The target is a GntR family transcriptional regulator from Cupriavidus.

Target sequence: METTHFSRKLPLWYQACESIRAEIYNRLRTSELRLPPESQLAEEHGVSLITVRQALTVLESEGLITRTRRRGTVINPLEAQPRKEMKVLGTLATVFNHDSAAELDLLEKLLVVTPEDLKATFRDATHLTYMRRLRHDKNGPINYAVNYMLPEFGENITEADMQKMPIPRILRDKFNVNVMRIDYSASAMEASADIASHLRVPPKSAILNLVATVFDHTERVVDVGRIYCPAGKFSFDISIDMS

Starting binder sequence: SDDDDLADQEIYEAVFILLVLAGAGELSAALVTAILSQIKKNAKSAEAEVDDEGRFKARVETKGGNIIRMDYDGDVLKVRIDLASPNQAPDYPF

Computed backbone of the complex, before any changes:
């Protein structure tokens, strides 16, 4: 990770879309239905011609403008009605950042017989290190995680290690594991009683279910993590106009 | 190089945004198209097929040589990252 925290920066073309959309609404108030040429828009909004063209393509696909050969770019008044803003607020630092002010509690670490549903995944491992982890801050729980890890690594991993860095980095840096593949999947689910208790959400609340599987260079699985986040704890600072 | 590292970091940020949005049930066709376009801009190579509902399959080669395969069926986004070396692991796994 660089010295900066999770960036809330959006792609330049997206930022240009929002800036030009605001200009469209300003021109509607004065009954001006033509946008300036692309080169003037690029200068006015401080972006490249390529970025303006990307933005205009999106706005045209939304029906806000029509490009014409004779009159240039024309605003469509019926499609430029005031919009409700849908915010996708970015909190990648909250969900994925392991080096912030959030505290990690290692709630439990046990050596367990490999669960039936993980026998195909871990093949030759008869036992796994089972860990339950809770990240929280002054506002309460952030995520709850369950890991199943090969014992040669899991028995030697500490709470302090996990406070400082994510599991794949610990495997690489502390245990010299040749991590060569990581699989992720993400879905929504309803919180079980156990998950809801740890996250302090009502039972059956919608939560993010994220699964990460870490493989070494021989395609042997070394860790499976199941991470549970309340649906309202992840967001991105992205403004998308809704018509 | 440093420029290559920055481009690859932007790819991983985009991939994890896709994961979070898919998990939240907030991943729309417009967001898929926008985010995949950002990934294609930064990648060494990228191929993607996207339908009208925002389901997609993509294969991305990062500047650092990782191969990212993504498959979104409208419900679950699955991402596989084959690393060129252990030093190429993204900092965003938890």
């Amino acid at each position: 990770m660089e010295t900066t925290h999770f960036s809330r920066k959006l792609p330049l073309w997206y930022q240009a879309c929002e800036s030009i959309r605001a200009e469209i609404y300003n021109r509607l108030r004065t009954s001006e239905l033509r946008l300036p040429p692309e080169s003037q828009l690029a200068e006015e909004h401080g972006v490249s011609l390529i970025t303006v063209r990307q933005a205009l393509t999106v706005l045209e696909s939304e029906g806000l403008i029509t490009r014409t050969r004779r009159r240039g770019t024309v605003i469509n008044p019926l499609e430029a009605q005031p919009r409700k803003e849908m915010k996708v607020l970015g909190t990648l630092a909250t969900v994925f950042n392991h080096d912030s002010a959030a505290e990690l509690d290692l709630l439990e670490k046990l050596l367990v017989v490999t669960p039936e549903d993980l026998k195909a995944t871990f093949r030759d491992a008869t036992h796994l290190t089972y860990m339950r982890r809770l990240r929280h801050d002054k506002n309460g729980p952030i995520n709850y995680a369950v890991n199943y890890m090969l014992p040669e690594f899991g028995e030697n991993i500490t709470e302090a290690d996990m406070q400082k860095m994510p599991i794949p980095r610990i495997l690489r840096d502390k245990f010299n594991v040749n991590v060569m593949r990581i699989d992720y999947s993400a879905s929504a689910m309803e919180a079980s009683a156990d998950i809801a208790s740890h996250l302090r959400v009502p039972p059956k609340s919608a939560i993010l279910n994220l699964v990460a599987t870490v493989f070494d260079h021989t395609e042997r699985v070394v860790d499976v993590g199941r991470i549970y986040c309340p649906a309202g704890k992840f967001s991105f600072d992205i403004s998308i106009d809704m018509s | 190089s440093d420029d290559d590292d920055l481009a690859d970091q932007e790819i991983y940020e985009a991939v994890f945004i896709l994961l979070v949005l898919a998990g939240a049930g907030e991943l729309s066709a417009a967001l898929v198209t926008a985010i995949l376009s950002q990934i294609k801009k930064n990648a060494k190579s990228a191929e993607a097929e996207v339908d009208d509902e925002g389901r997609f399959k993509a294969r991305v080669e990062t500047k650092g040589g990782n191969i990212i395969r993504m498959d979104y069926d409208g419900d679950v986004l699955k991402v596989r990252i084959d690393l060129a070396s252990p030093n190429q692991a993204p900092d965003y796994p938890f």

All structures and all effects of sequence changes described here are computed predictions, not measurements.

## Trial 1: L6K

Is the L6K variant's predicted binding stronger or weaker than that of the starting binder, our first baseline?

Result: Neither; about equal. Position 6 lies in the binder's first helix, where neither leucine nor lysine makes steady contact with the target. The baseline stays.

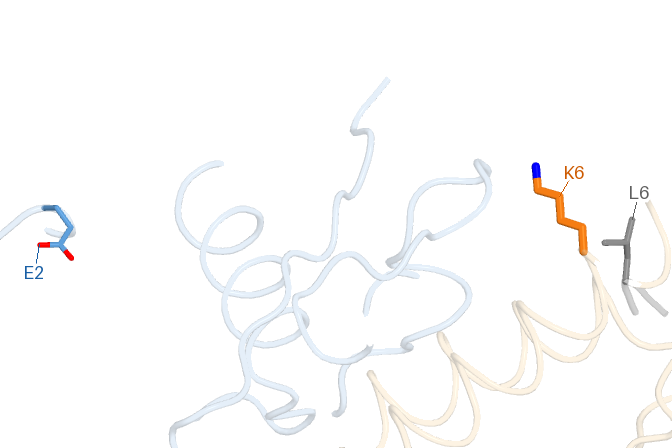
L6K near target E2, with the old side chain in gray, the new one in orange and the target in blue. The close-ups each come from a single predicted structure, whose polar contacts are dashed; a bond that most other predictions lack is treated as absent in the text.

## Trial 2: V20L+A24S+L83T+A84L

Does V20L+A24S+L83T+A84L strengthen predicted binding?

Result: No, it gets much weaker. In the first helix, L20 keeps valine's contacts with target F96, F234 and F236 and adds L92 and L208. Positions 24 and 84 only graze the target, before and after. The clearest loss is at binder loop position 83, where threonine hydrogen-bonds to the backbone of target M180 but gives up leucine's packing against V179 and M180. That may be the cost, though no substitution is tested alone. All are dropped.

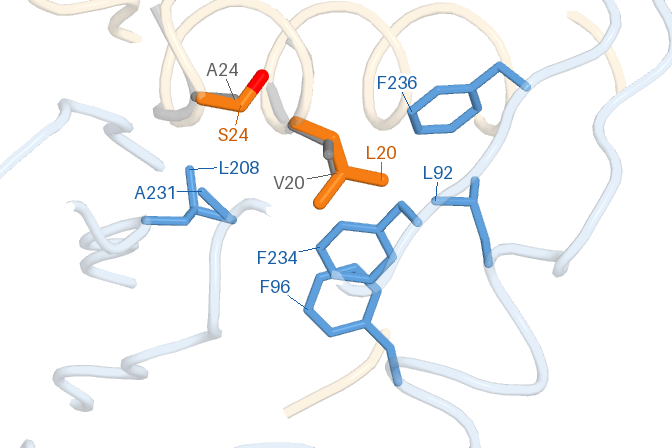
V20L and A24S near target L92, F96, L208, F234 and F236, with the old binder laid onto the new pose.

## Trial 3: A89I

Does the A89I variant lose predicted affinity?

Result: No, it gains affinity. Alanine in this binder loop has no steady contact. Isoleucine reaches target P168, R172 and V179, and a backbone hydrogen bond to R169 appears. Proline, valine and the aliphatic stem of arginine offer a nonpolar surface, which the larger side chain probably helps bury. A89I joins the baseline.

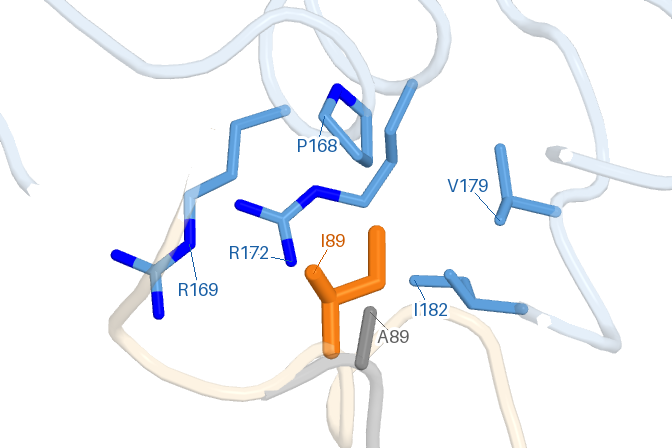
A89I with target P168, R169, R172, V179 and I182.

## Trial 4: L19Y+V20I+G23A+A84V

Stronger or weaker: which describes the predicted binding of L19Y+V20I+G23A+A84V?

Result: Neither; about equal. Along the binder's first helix, Y19 keeps target Y184 and A186 and adds L210, while I20 trades F96 for F236. A23 rests against target A188 and L208 but lacks glycine's backbone hydrogen bond to A188. Position 84 remains peripheral. Gains and losses may cancel, and the baseline is unchanged.

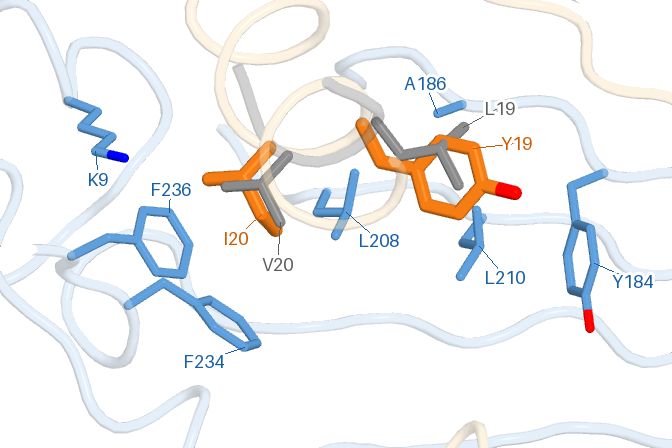
L19Y and V20I with target Y184, A186, L210, F234 and F236.

## Trial 5: F94Y

Does F94Y improve predicted binding?

Result: No, it stays about the same. The binder's last residue still lies against target F96 and I227, losing Y184 and L210 but gaining a backbone hydrogen bond with I167. Either aromatic ring seems acceptable here, and F94 stays.

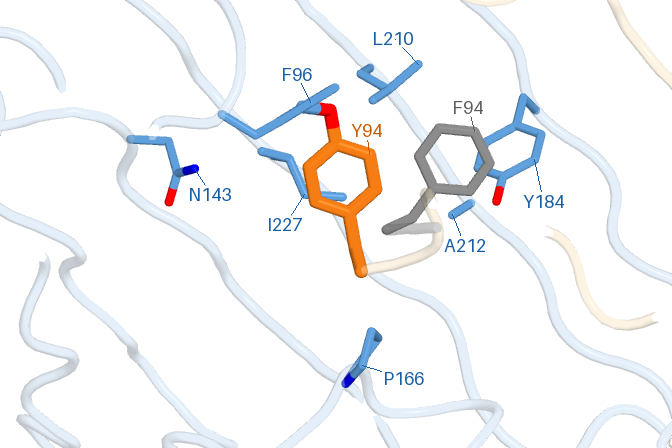
F94Y with target F96, Y184, L210 and I227.

## Trial 6: V79F

Is V79F predicted to cost affinity?

Result: Yes, affinity is lost. Position 79 is in the binder's fourth strand, which pairs with a target strand. Phenylalanine keeps the backbone hydrogen bond to target Y184 and adds side-chain contact with it, but binder L19 loses its own contact with Y184. The bulky ring may crowd this junction of helix and strand. New contacts elsewhere, including a salt bridge from binder R80 to target D183, do not compensate. V79 stays.

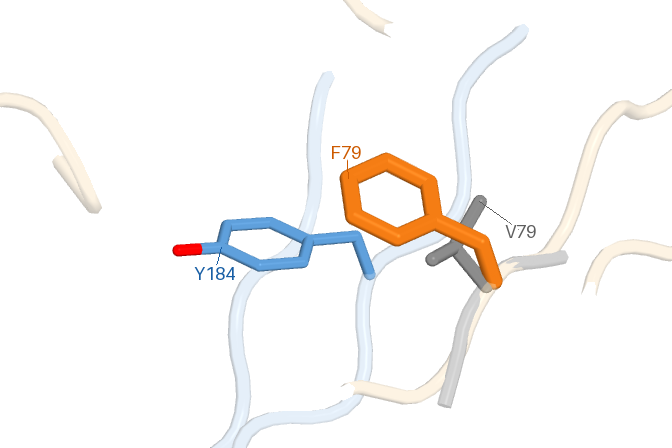
V79F beside target Y184.

## Trial 7: V20I+G23W+P86V+D91R

Is predicted binding stronger or weaker with V20I+G23W+P86V+D91R?

Result: Much weaker. I20 again swaps target F96 for F236. W23 spreads over target S187, A188, I207, L208 and A231, but the pose shifts and binder L77 loses its backbone hydrogen bond with A186. Tryptophan may be wedging the paired strands apart.

In the binder's loop, V86 loses contact with target M180, and the charge reversal at 91 replaces a salt bridge to target R169 with one to D99. These could also contribute, and the whole set is discarded.

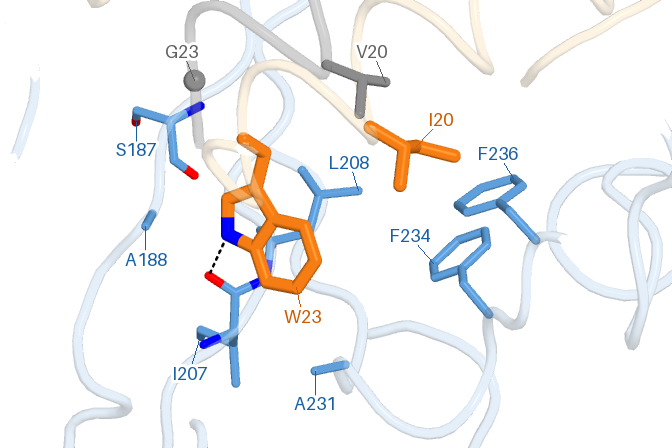
G23W and V20I with target S187, A188, I207, L208, F234 and F236.

## Trial 8: F16Y+I17L+V20F+N87D

Does F16Y+I17L+V20F+N87D make predicted binding stronger?

Result: Yes, it strengthens binding. The binder's first helix rearranges its hydrophobic contacts. Y16 trades target L92 for F96 and adds a hydrogen bond to Y184, which it still touches. L17 moves from target F236 to M86 and L92, while F20 keeps F234 and exchanges F96 for L92 and L208. Loop residue 87 only brushes target R172 in either form.

A better fit to this nonpolar patch plausibly outweighs the backbone hydrogen bonds lost at binder G23 and I89, though no single substitution can take the credit. All four enter the baseline.

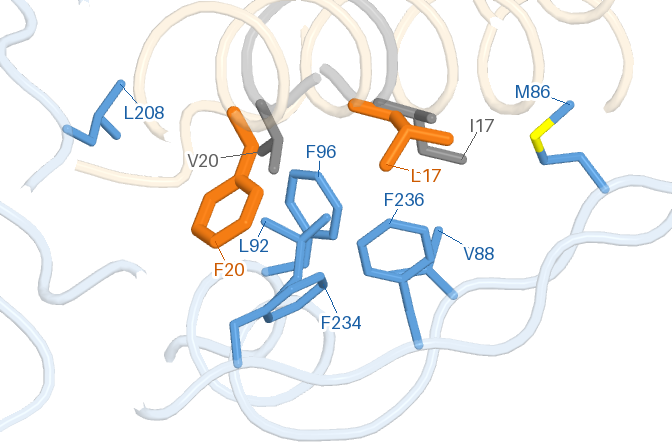
V20F and I17L with target M86, L92, F96, L208, F234 and F236.

## Trial 9: I35T+P86R+D91G+Y92H

Does predicted affinity fall with I35T+P86R+D91G+Y92H?

Result: Yes, affinity is lost. In the binder's second helix, T35 gives up isoleucine's contact with target M86. In the loop, G91 cannot form the salt bridge to target R169, and H92 loses tyrosine's packing against P166, P168 and I182. R86 adds hydrogen bonds to target R172 and N176 but leaves N178 and M180. The new polar contacts apparently cannot repay these losses, so the baseline holds.

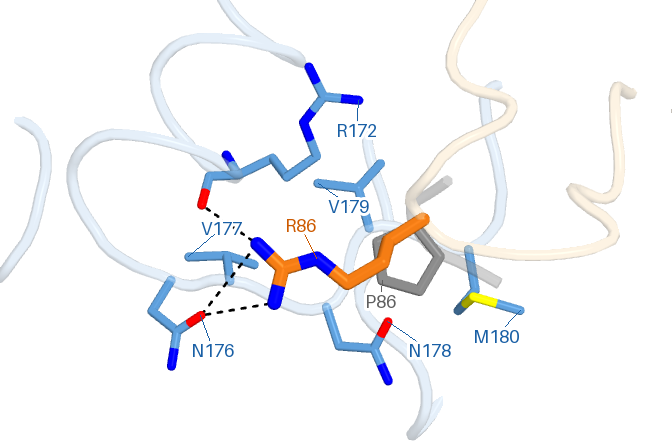
P86R with target R172, N176, N178 and M180.

## Trial 10: E13K+A22E+A24S+K78D

Which word fits the predicted binding of E13K+A22E+A24S+K78D: stronger or weaker?

Result: Neither; about equal. All four positions start with only glancing contacts. In the binder's first helix, K13 has no steady partner, E22 meets target A186 and S187, and S24 gains a backbone hydrogen bond to Y14. On the binder's strand, D78 hydrogen-bonds to target S185. Polar contacts at the rim compete with water, which may explain the lack of gain. None is kept.

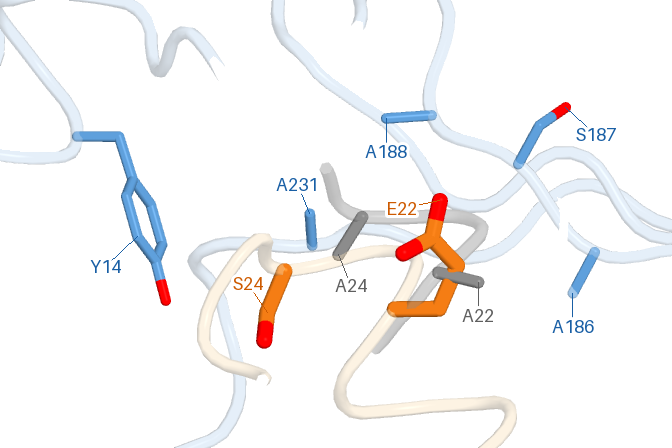
A22E and A24S with target Y14, A186, S187, A188 and A231.

## Trial 11: E53K

Does E53K tighten predicted binding?

Result: No, it stays about the same. This binder loop position has no steady target contact with either charge, so the reversal probably has little to act on. E53 stays.

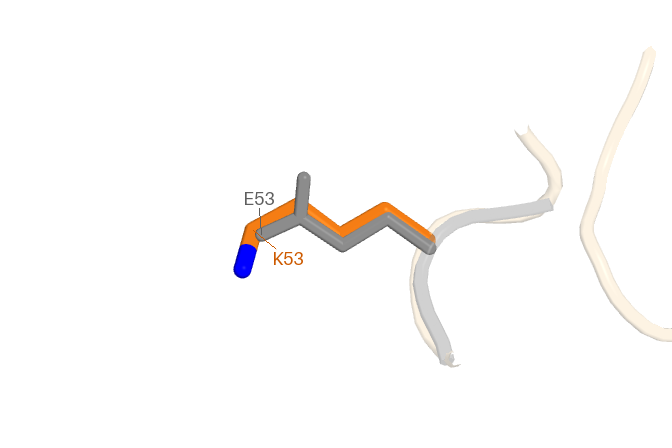
E53K, with the old binder laid onto the new pose and no target residue close enough to draw.

## Trial 12: Y16F+G25K+K78R+P90I

Does the Y16F+G25K+K78R+P90I variant give up predicted affinity?

Result: No, affinity is preserved. Binder F16 still touches target Y184 but loses the hydrogen bond to it and the contact with F96. K25 reaches target A188, R78 stays marginal, and I90 loses proline's faint contacts. The Y16 hydroxyl therefore looks dispensable, at least in this combination. The baseline stands.

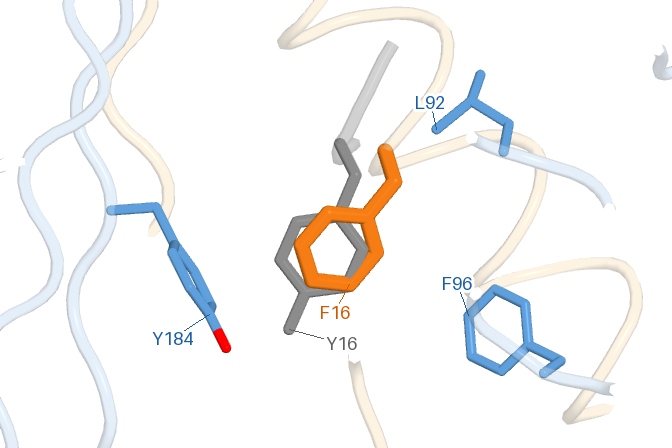
Y16F with target L92, F96 and Y184.

## Trial 13: L19Y+V76T+R80L+P93Q

Is L19Y+V76T+R80L+P93Q predicted to bind more strongly or more weakly?

Result: Much more weakly. Binder positions 19 and 76 keep their contacts. On the strand, L80 retains target D183 and loses R181, removing a close pairing of like charges but also some packing. In the tail, Q93 loses proline's contact with target F96. Elsewhere, binder Y16 comes away from target Y184, and binder F20 from target L92. This loosening of the hydrophobic core may explain the drop, but its source is not isolated. The set is rejected.

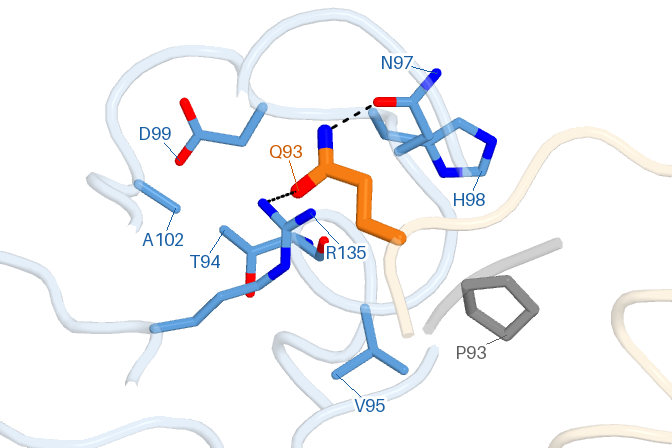
P93Q with target V95, N97, H98 and R135.

## Trial 14: L77I+R80Y+I89N+P93L

Does L77I+R80Y+I89N+P93L strengthen predicted binding?

Result: No, it gets much weaker. I77 preserves strand pairing with target A186, Y80 loses R181, and L93 moves from F96 to Y184. Polar N89 keeps target R172 but abandons P168 and V179, while nearby binder P86 loses its grip on R172. Given the benefit of A89I alone, I89N is a likely contributor, although this is also another steep drop involving positions 80 and 93. Nothing carries forward.

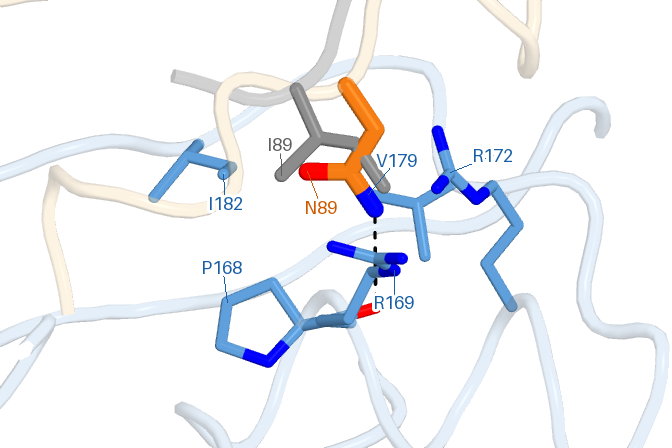
I89N with target P168, R169, R172, V179 and I182.

## Trial 15: L31I

Does L31I reduce predicted affinity?

Result: No, affinity is preserved. This residue in the binder's second helix skims target I238 as leucine and L10 as isoleucine. Such slight contact seems indifferent to the side chain's branching, and L31 stays.

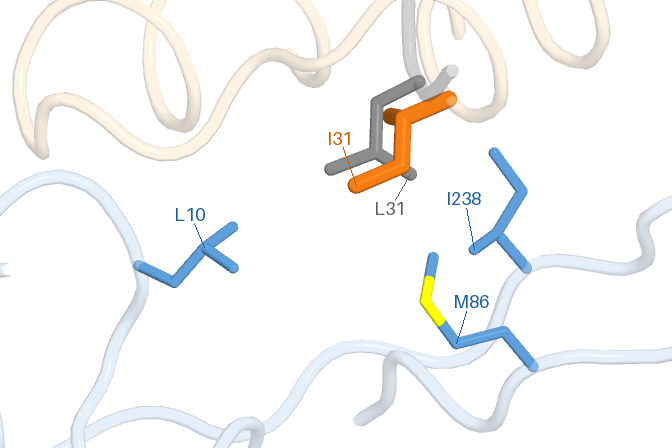
L31I near target L10, M86 and I238.

## Trial 16: G23I+D75M+V76Y+Y92I

Stronger or weaker: what is predicted for binding with G23I+D75M+V76Y+Y92I?

Result: Much weaker. I23 presses against target A186, S187, A188 and L208, which glycine only skirts. In a binder loop, Y76 also meets target S187, while M75 has no steady contact. I92 loses tyrosine's contacts with target P166, P168 and I182. Crowding at 23 and lost packing at 92 are both plausible causes, echoing the sets containing G23W and Y92H. The baseline is retained.

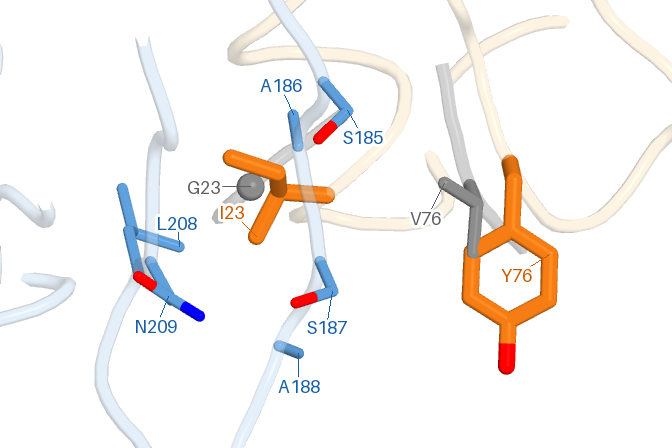
G23I and V76Y with target S185, A186, S187, A188 and L208.

## Trial 17: K78F

Does K78F increase predicted binding strength?

Result: No, it stays about the same. On the binder's strand, phenylalanine makes fuller contact with target S185 than lysine does, but a small polar serine probably offers the ring little hydrophobic surface. K78 stays.

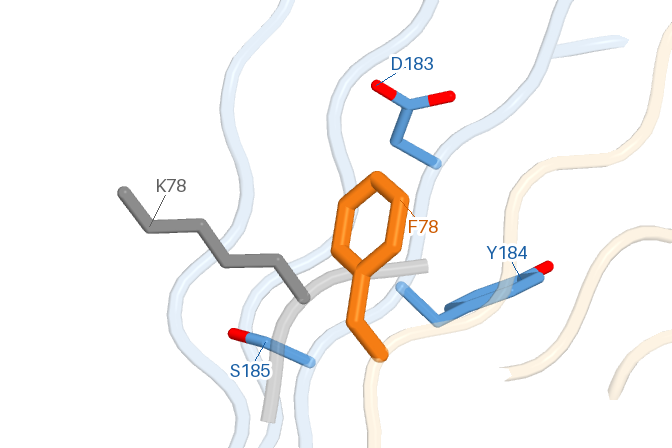
K78F with target D183, Y184 and S185.

## Trial 18: P93F

Does the P93F variant lose predicted affinity?

Result: No, affinity is preserved. The binder's tail trades proline's contact with target F96 for ring contacts with I182 and Y184. Binder Y16 loses its hydrogen bond to Y184, again with no net penalty. Proline is evidently not essential at 93, but the baseline keeps it.

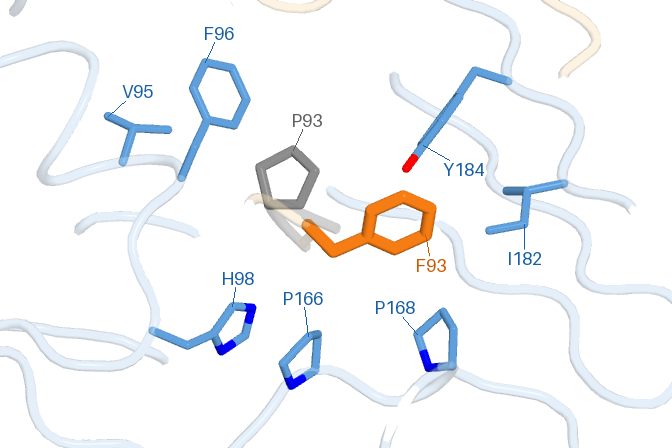
P93F with target F96, I182 and Y184.

## What this target wants

The best design is the baseline set in trial 8, carrying F16Y+I17L+V20F+N87D+A89I. Its modelled interface is confident, and it is predicted to bind much better than the starting binder.

Final binder sequence: SDDDDLADQEIYEAVYLLLFLAGAGELSAALVTAILSQIKKNAKSAEAEVDDEGRFKARVETKGGNIIRMDYDGDVLKVRIDLASPDQIPDYPF

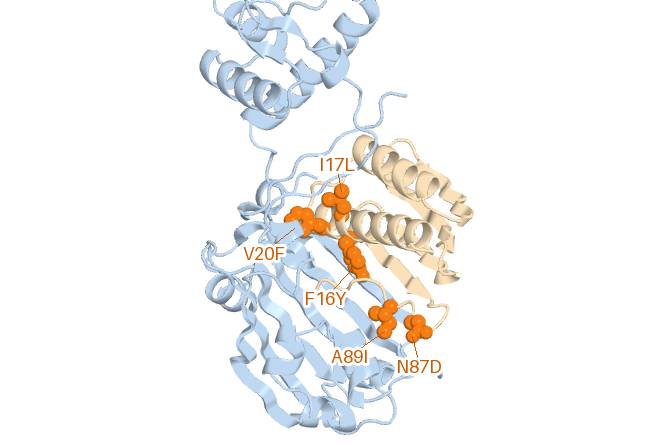
The final complex, with the target in pale blue, the binder in pale orange and side chains that differ from the start as orange spheres.

The predictions favor a hydrophobic face on the binder's first helix: aromatic residues at 16 and 20 and leucines at 17, 19 and 21, covering target M86, L92, F96, Y184, L208, L210, F234 and F236. Position 23 appears to need a small residue, since alanine is tolerated in one set while sets with tryptophan or isoleucine fare far worse.

They also favor intact backbone pairing from binder L77, V79, I81 and L83 to target A186, Y184, I182 and M180. Valine does better than phenylalanine at 79. Keeping R80 and L83 is the cautious choice, although their replacements are only tested in groups.

In the binder's final loop, the clearest preference is isoleucine at 89, against target P168, R172 and V179. Around it, the favored design retains P86, an acidic D91 opposite target R169, and aromatic rings at 92 and 94.

The predictions argue against crowding the paired strands or exchanging nonpolar packing for polar contacts, and they show little return from changing remote or peripheral binder positions such as 6, 31, 53 and 78.